# Shaping a nanobody against a pyridoxamine 5'-phosphate oxidase family protein

The target is a pyridoxamine 5'-phosphate oxidase family protein from Actinomycetota, or possibly one domain of it.

Target sequence: MTVQTWLVDLSGDECARLLEAAVVGRLGVVIQGRPEIFPVSHVYDAESGSVAFPTGGHTKIHAALEWPWVAYEIDGLDESAETAWSVQVVGRAEEITDLELIERLSRLRAERVRWISGESVRWLRIVAVKVSGRRIQAVSPE

Starting nanobody (VHH): QVQLQESGGGLVQAGGSLRLSCAASGNISRFFIMGWYRQAPGKEREFVAAIGDEGNTDYADSVKGRFTISRDNAKNTVYLQMNSLKPEDTAVYYCASLLDAYWGQGTQVTVSS

This is the structural model for those sequences.
């Protein structure tokens, strides 16, 4: 039996909710002309609508600051509901230097990913200029 | 191929305004993020403003509140309205398709005191 699927655009609010709920995503960067992907654990900052993540200092991720235009992707699959979805954020990566913001983001991260440990001394955020998402489902949206 | 062509630069007194335009030719449906960088003599190229294909914007702190980026997708054109210009805004301004790393040739803006 062939099952028909529908591709539905996600609203900005749905994308924000999914970004807030997720804890791990894929950061796409260009380093010296080469595409690279890094898994990171992120925090969604609802006040600014930004994706933020600690970098552990002098990693390859900081190379993105020289050409800071990046993409960040999350996705999920729900077999019982026969749905799959993805959200992408595109924008400019910048280092967070505001200590009060870093403290707030660190608290949010600790509430959501307590079992992931490590010292996080530097934080980046993505200042988004495009947020988009899609859902694929077997059941007609209307 | 895509080509980006800037226009609207020139000499202006401090406090004045200029409007830069960037016309894109070719298939630009892939230009999700367009923007402006600038380069003053002896300095590295620095970010000025960016705009997504649905209108979200981002600005460097040094220009926020004075510069406005906009786009007209039907005309394949991006604009930079520059108000309250200062001598430190003097630079060559480059239009760019930021994810594809395509650059225009630049237009000179000179702000005299």
């Amino acid at each position: 039996m062939t099952v028909q699927t529908w591709l539905v655009d996600l609203s900005g609010d749905e994308c924000a909710r999914l970004l807030e709920a997720a804890v791990v995503g894929r950061l796409g960067v260009v380093i010296q002309g080469r595409p690279e992907i890094f898994p990171v654990s992120h925090v969604y900052d609802a006040e600014s609508g930004s994706v933020a993540f600690p970098t552990g200092g002098h990693t390859k991720i900081h190379a993105a600051l020289e050409w800071p235009w990046v993409a960040y992707e999350i996705d999920g699959l729900d077999e019982s509901a026969e749905t799959a979805w993805s959200v992408q954020v595109v924008g400019r990566a910048e280092e967070i230097t505001d200590l009060e913001l870093i403290e707030r983001l660190s608290r949010l991260r600790a509430e959501r990913v307590r079992w992931i440990s490590g010292e996080s001394v530097r934080w980046l955020r993505i200042v988004a200029v495009k947020v988009s998402g899609r859902r694929i489902q077997a059941v007609s949206p209307e | 191929q895509v080509q980006l062509q800037e226009s609207g630069g020139g000499l202006v007194q401090a406090g004045g305004s200029l409007r830069l335009s960037c016309a894109a030719s070719g298939n630009i449906s892939r230009f999700f993020i367009m923007g402006w960088y600038r380069q003053a003599p002896g300095k590295e190229r620095e970010f000025v403003a960016a705009i997504g294909d649905e209108g979200n914007t981002d600005y460097a702190d040094s220009v926020k509140g004075r510069f406005t980026i906009s786009r007209d997708n039907a005309k394949n054109t991006v604009y930079l309205q520059m108000n309250s210009l200062k001598p430190e805004d003097t630079a060559v301004y480059y239009c760019a398709s930021l994810l594809d790393a395509y650059w225009g040739q630049g237009t000179q803006v000179t702000v005299s005191s």

The site spans the target's strand residues Trp69, Val90, Arg92, Val127, Val129 and Lys130, with Trp67 in an adjoining loop. Numbering runs sequentially along each chain and follows no antibody scheme. Every structure and binding effect here is inferred by computation, not observed in an experiment.

Each step mutates the current lead, the best design so far, beginning with the starting nanobody. Mutated residues always belong to the binder, and the partners they contact belong to the target.

## CDR2 beside the target's Val129 and Lys130

Phe32 in CDR1 grazes Lys130, and Gly52 in CDR2 only just reaches Val129. What is the net effect of p.Phe32Ile with p.Gly52Ser? A net gain in binding is predicted, and the variant becomes the current lead. Ile32 stays marginal, but Ser52 rests against Val129. The binder's Asn56 gains a hydrogen bond to the Val129 backbone, while its Asp58 loses contact with Val127. Serine may fill a small gap, though neither mutation is tested alone.

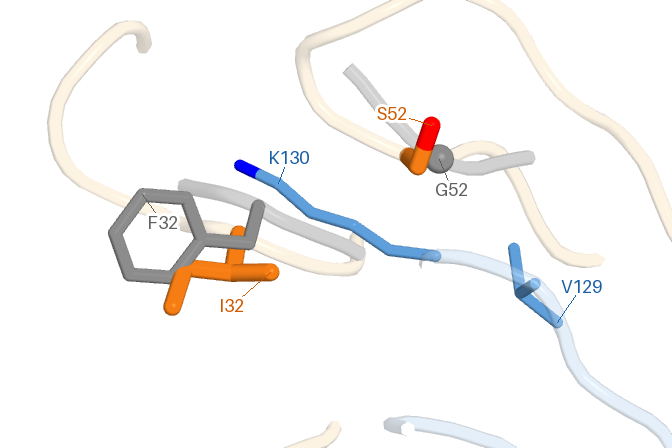
The mutations p.Phe32Ile and p.Gly52Ser near Val129 and Lys130, with old side chains gray, new ones orange and target residues blue. Throughout, dashed lines are the polar contacts of just the one model drawn; a bond that most other predictions lack is treated as absent in the text.

Asp53 forms a salt bridge with Lys130, and Asn56 has its new backbone hydrogen bond. How do p.Asp53Arg and p.Asn56His affect complex formation? It is predicted to be strongly disfavoured, and the variant cannot be placed reliably on the target. Arginine plausibly turns attraction to the lysine into repulsion, and histidine may add to the cost.

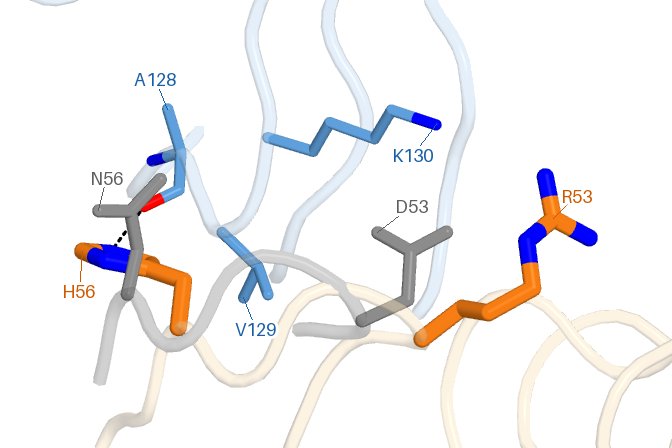
The mutations p.Asp53Arg and p.Asn56His beside target Ala128, Val129 and Lys130.

Glu54 lies against Lys130, and Asp58 makes a salt bridge with Arg92. Do p.Glu54Ser and p.Asp58Trp give a stronger binder than the current lead? No, a much weaker one is predicted, with no dependable bound arrangement. Trading a charge pair for a bulky ring is a likely cause, although the serine could also matter.

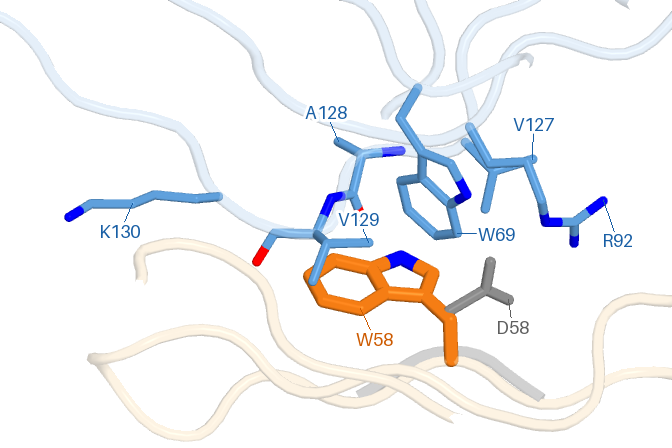
The p.Asp58Trp mutation laid onto the earlier design's pose, near target Trp69, Arg92 and Val127.

The current lead therefore still has Glu54 against Lys130 and Asn56 bonded to Val129. Is p.Glu54Asp with p.Asn56Gly beneficial, detrimental or neutral? It is predicted to be beneficial, and both mutations are kept. Asp54 maintains the lysine contact, Gly56 hardly meets Val129, and the binder's Ser52 now also reaches Lys130. Glycine tolerates unusual backbone angles, so an easier turn may outweigh the lost hydrogen bond.

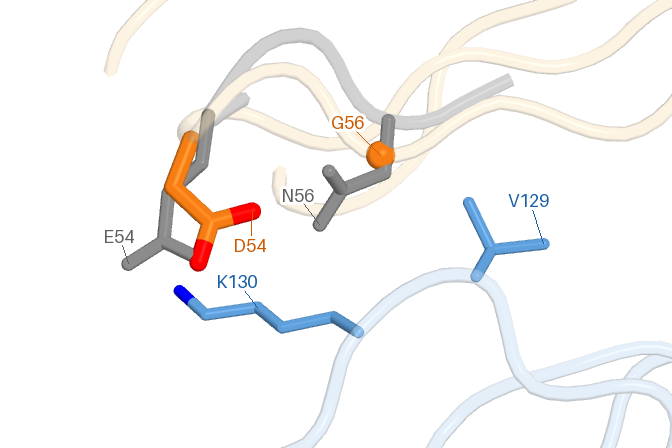
The mutations p.Glu54Asp and p.Asn56Gly beside target Val129 and Lys130.

Ser52 now touches Val129 and Lys130 and hydrogen-bonds to the Val129 backbone, while Gly56 offers that valine little. What is the net effect of reverting both, with p.Ser52Gly and p.Gly56Asn? A net loss in binding is predicted. Asn56 meets Val129 again, but Gly52 scarcely does. Elsewhere, Ile32 gains contact with Lys130 and Asp58 with Val127, while Asp54 leaves Lys130 and the binder's Leu99 leaves Trp69. Serine at 52 with glycine at 56 seems to seat the loop better.

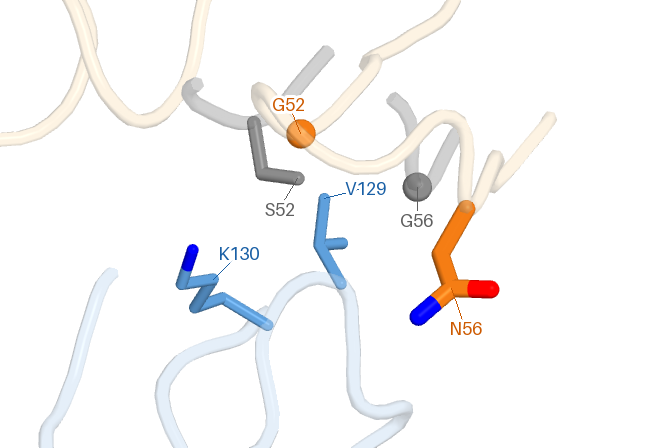
The mutations p.Ser52Gly and p.Gly56Asn beside target Val129 and Lys130.

Ala50 sits against Trp69, and Asp53 pairs with Lys130. What do p.Ala50Pro and p.Asp53Lys do to complex formation? It is predicted to be heavily disfavoured, and no trustworthy complex emerges. A positive charge would again face Lys130, and proline may distort the binder's strand beside Trp69.

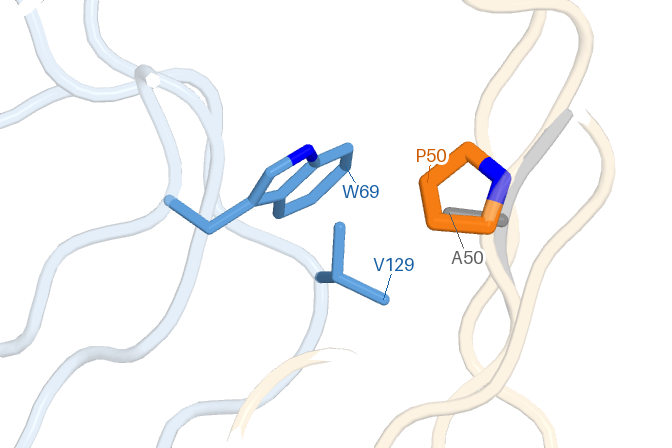
The p.Ala50Pro mutation laid onto the earlier design's pose, with target Trp69 and Val129.

Ser52 fits closely against Val129 and Lys130, whereas Gly56 skims Val129. Is the variant with p.Ser52Asp and p.Gly56Gln a stronger binder? No, it is predicted to be far weaker. Asp52 touches the same residues without serine's hydrogen bond, and Gln56 remains peripheral. Asp54's contact with Lys130 becomes a salt bridge, and the binder's Tyr37 and Leu99 gain packing with Trp69 and Val70, respectively. These contacts explain the loss poorly, though partly burying a charge at 52 may be costly.

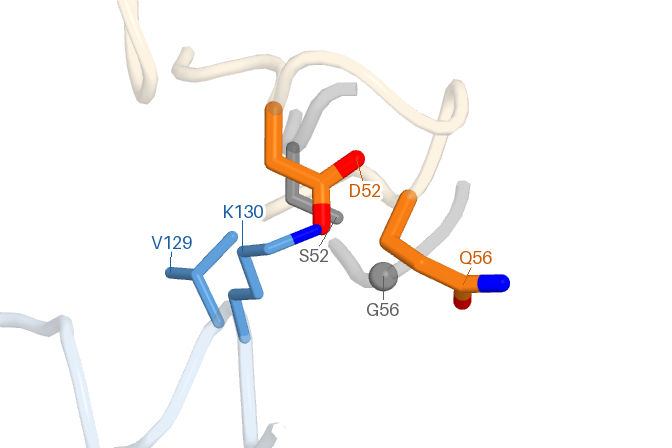
The mutations p.Ser52Asp and p.Gly56Gln beside target Val129 and Lys130.

Thr57 lightly brushes Val129, as Tyr59 does Arg92. Which word fits p.Thr57Val with p.Tyr59Gln: beneficial, detrimental or neutral? The prediction is neutral, and the current lead stays. Val57 just reaches Ala128 and Val129, and Gln59 grazes Arg92, so both probably contribute little.

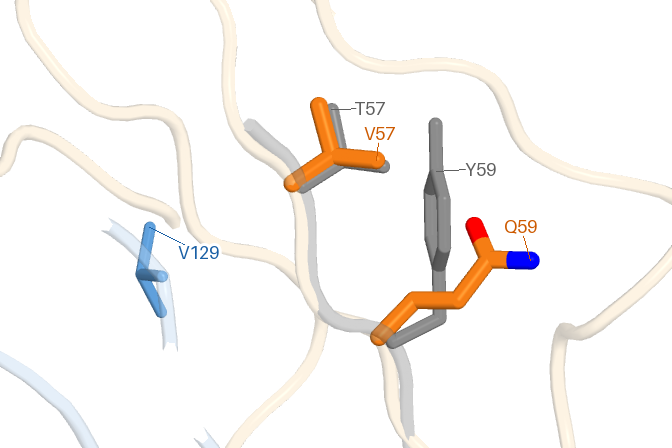
The mutations p.Thr57Val and p.Tyr59Gln with target Val129.

## CDR3 and its neighbours at the target's Trp67 and Trp69

Leu98 in CDR3 nestles against Trp67 and Trp69 and makes a backbone hydrogen bond with Trp67, while Asp53 bridges to Lys130. What is the net effect of p.Asp53Gln with p.Leu98Tyr? A large loss in binding is predicted, leaving the binder's position uncertain. Glutamine cannot supply the charge pair, and tyrosine may crowd the tryptophans. Either could be responsible.

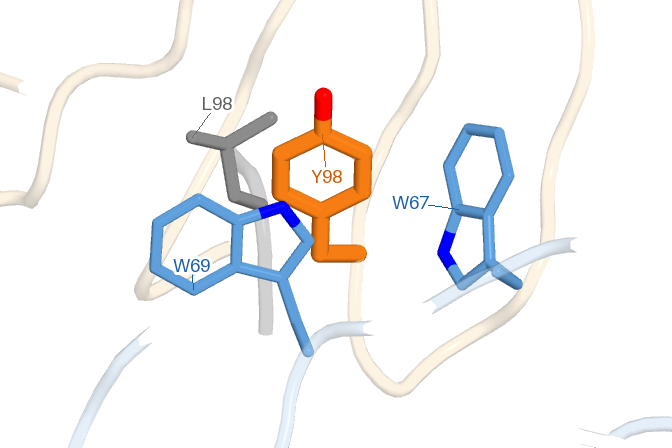
The p.Leu98Tyr mutation with target Trp67 and Trp69.

With Gly56 at the fringe of Val129 and Leu98 against both tryptophans, how do p.Gly56Tyr and p.Leu98Ile affect complex formation? It is predicted to be disfavoured. Tyr56 leans on Val129, and Lys130 gains a contact from Ile32 and a salt bridge from Asp54. However, Ile98 meets the tryptophans without the backbone hydrogen bond, and the binder's Leu99 and Ala101 lose Trp69 and Trp67, respectively. Isoleucine branches closer to the backbone than leucine, which may shift CDR3.

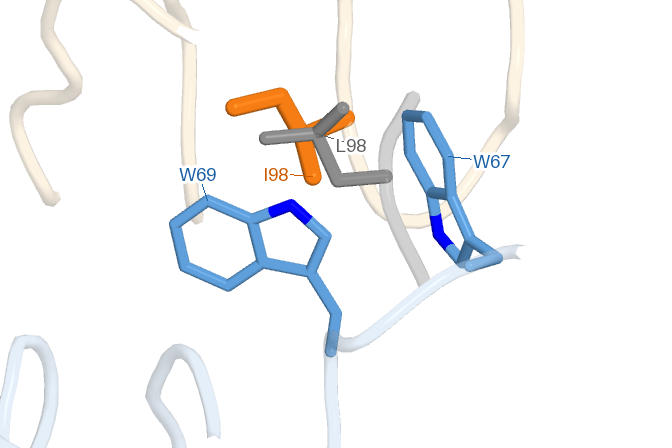
The p.Leu98Ile mutation with target Trp67 and Trp69.

Ala50 contacts Trp69, and Leu99 covers Trp69 and Val90. Do p.Ala50Val and p.Leu99Lys make a stronger binder? No, the predicted binding is far weaker. The nanobody adopts a different pose, with Val50 against Val121 and Lys99 in a salt bridge with Glu119. Extra bulk and a new charge probably suit the original hydrophobic patch poorly, and a salt bridge elsewhere need not mean progress.

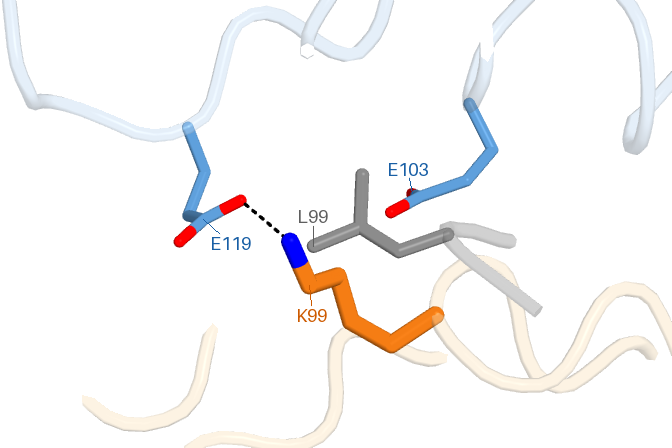
The p.Leu99Lys mutation with target Glu103 and Glu119, the old binder laid onto the new pose.

Ile32 has only a glancing contact with Lys130, while Leu98 engages both tryptophans. Is p.Ile32Arg with p.Leu98Tyr beneficial, detrimental or neutral? It is computed to be severely detrimental, with no convincing placement. Tyr98 now fares badly even with Asp53 intact, which supports crowding, but arginine near Lys130 could be harmful too.

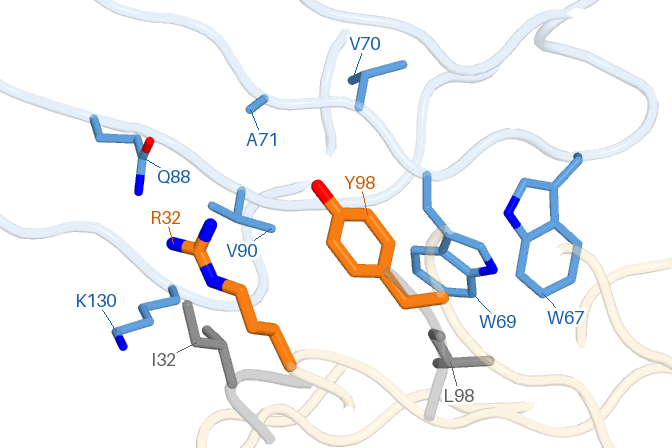
The mutations p.Ile32Arg and p.Leu98Tyr with target residues including Trp67, Trp69, Val90 and Lys130.

Ile33 in CDR1 spans Trp69, Val90 and Val129, and Ala101 in CDR3 touches Trp67. What is the net effect of p.Ile33Leu with p.Ala101Pro? A net gain in binding is predicted, and both mutations join the current lead. Each new residue keeps its predecessor's partners, while Ile32 gains Val90 and Leu99 gains Val70. Leucine may fit the patch better and proline may steady CDR3, but their contributions cannot be separated.

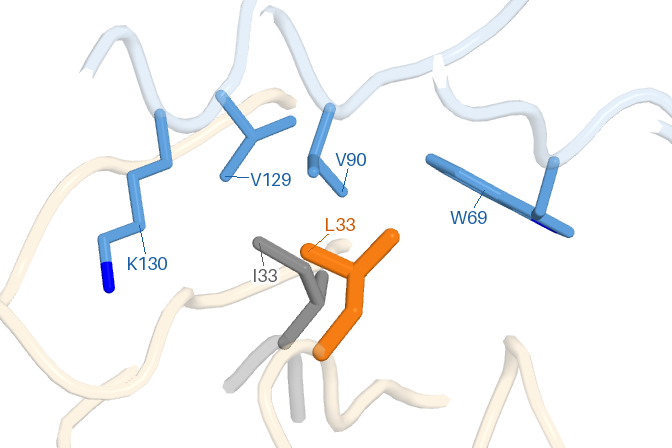
The p.Ile33Leu mutation with target Trp69, Val90, Val129 and Lys130.

## CDR2 and CDR3 across the site

In this lead, Ser52 lies against Val129 and Lys130, and Leu99 against Trp69 and Val70. How does complex formation respond to p.Ser52Asn with p.Leu99Val? It is predicted to be strongly disfavoured, and there is no reliable structure to inspect. Asparagine may be too large for its space, or valine too short to reach its partners.

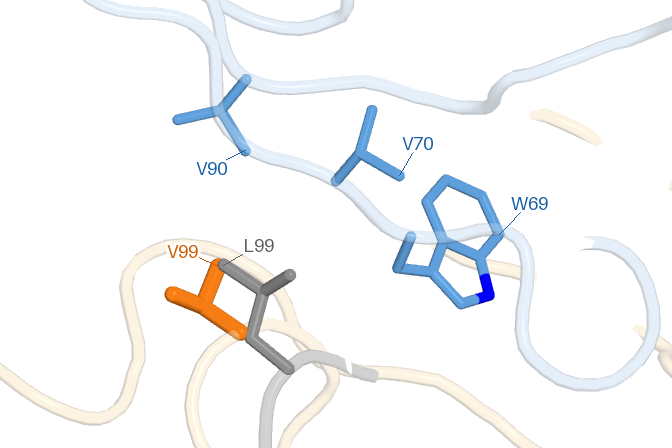
The p.Leu99Val mutation with target Trp69, Val70 and Val90.

Start again from Ser52 against Val129 and Lys130, with Gly56 just within reach of Val129. Does pairing p.Ser52Asn with p.Gly56Tyr strengthen binding? No, it is predicted to be much weaker, and the binding mode is unresolved. Leu99 is intact this time, which suggests that enlarging these CDR2 residues is enough to upset the fit.

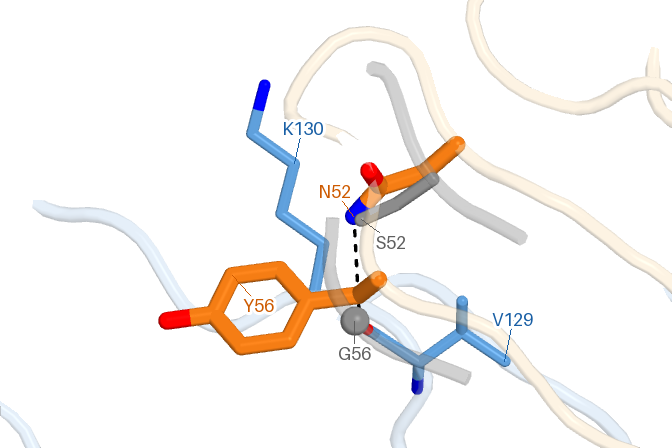
The mutations p.Ser52Asn and p.Gly56Tyr beside target Val129 and Lys130.

Ile51 makes faint contact with Val129, while Leu98 holds Trp67 and Trp69. Would you call p.Ile51Leu with p.Leu98Ala beneficial, detrimental or neutral? The prediction is highly detrimental, without a credible bound geometry. Alanine probably leaves a gap beside the tryptophans, though the mutation at 51 might also disturb the nanobody's own packing.

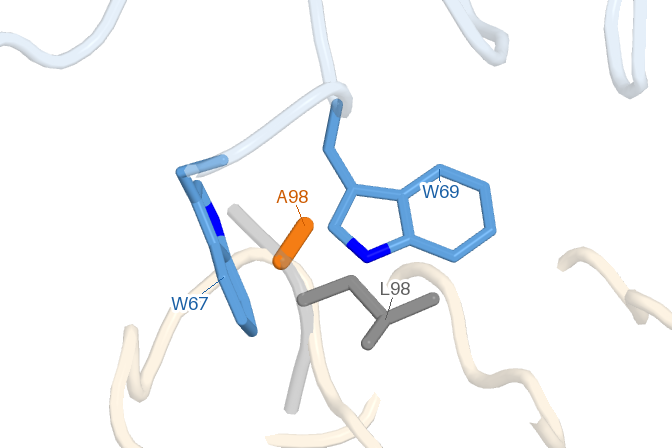
The p.Leu98Ala mutation with target Trp67 and Trp69.

Ser52 adjoins Val129 and Lys130, and Leu98 the tryptophan pair. What is the net effect of p.Ser52Asp with p.Leu98Trp? A large loss in binding is predicted, and the variant finds no well-defined seat. Aspartate at 52 has appeared in a poor variant before, and tryptophan may overfill the space that leucine occupies.

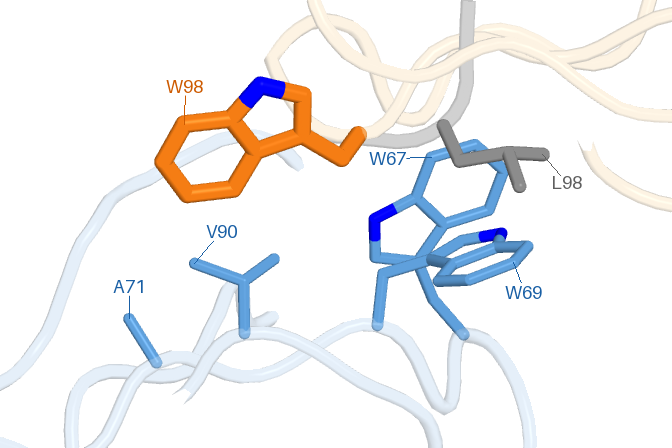
The p.Leu98Trp mutation with target Trp67, Trp69, Ala71 and Val90.

Asp54 rests on Lys130, and Thr57 skims Val129. What do p.Asp54Pro and p.Thr57Val mean for complex formation? It is predicted to be strongly disfavoured. Both positions keep their contacts and Pro101 gains Val30, but Asp53 exchanges its salt bridge with Lys130 for a backbone hydrogen bond. Since Val57 was part of a neutral pair earlier, proline is the likelier cause, perhaps by bending the loop away from the charge pair.

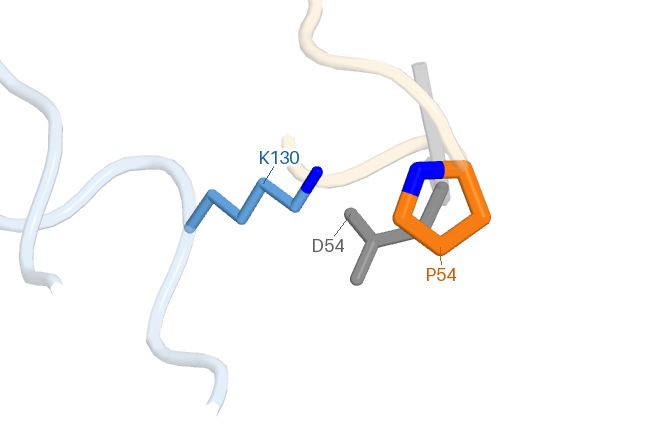
The p.Asp54Pro mutation with target Lys130.

## The whole interface

The best design carries p.Phe32Ile, p.Ile33Leu, p.Gly52Ser, p.Glu54Asp, p.Asn56Gly and p.Ala101Pro. It is predicted to bind far better than the starting nanobody, with moderate confidence in the modelled interface.

Final sequence: QVQLQESGGGLVQAGGSLRLSCAASGNISRFILMGWYRQAPGKEREFVAAISDDGGTDYADSVKGRFTISRDNAKNTVYLQMNSLKPEDTAVYYCASLLDPYWGQGTQVTVSS

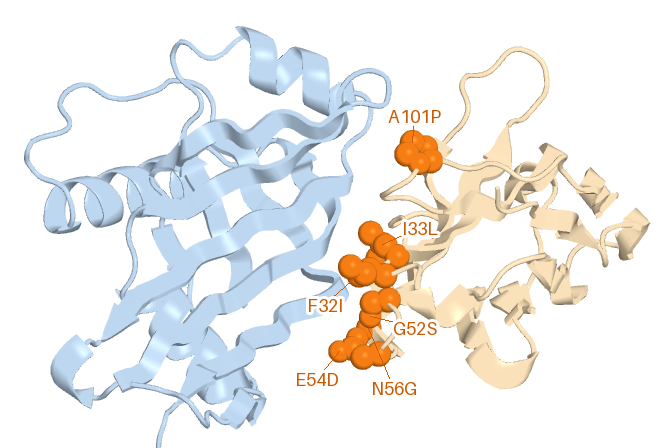
The final complex, with the target pale blue, the binder pale orange and side chains that differ from the start as orange spheres.

The predictions favour close hydrophobic cover for the target's Trp67, Trp69, Val70 and Val90. The binder supplies it through leucines at 33, 98 and 99, with Ile32, a small Ala50 and Pro101. Its framework aromatics Tyr37, Phe47 and Trp103 also meet the tryptophans, and Tyr37 hydrogen-bonds to Trp69. Beside this patch, the favoured designs pair the binder's Asp53 with the target's Lys130 and its Asp58 with Arg92, within a compact CDR2 containing Ser52, Asp54 and Gly56. Binder positions 57 and 59 appear more forgiving.

Because the mutations come in pairs, the warnings about single positions are inferences. The predictions argue against removing either salt bridge, enlarging 52 beyond serine, adding bulk at 56, placing proline at 50 or 54, and shortening or charging 99. At 98 they favour leucine itself, over a smaller, aromatic or differently branched side chain.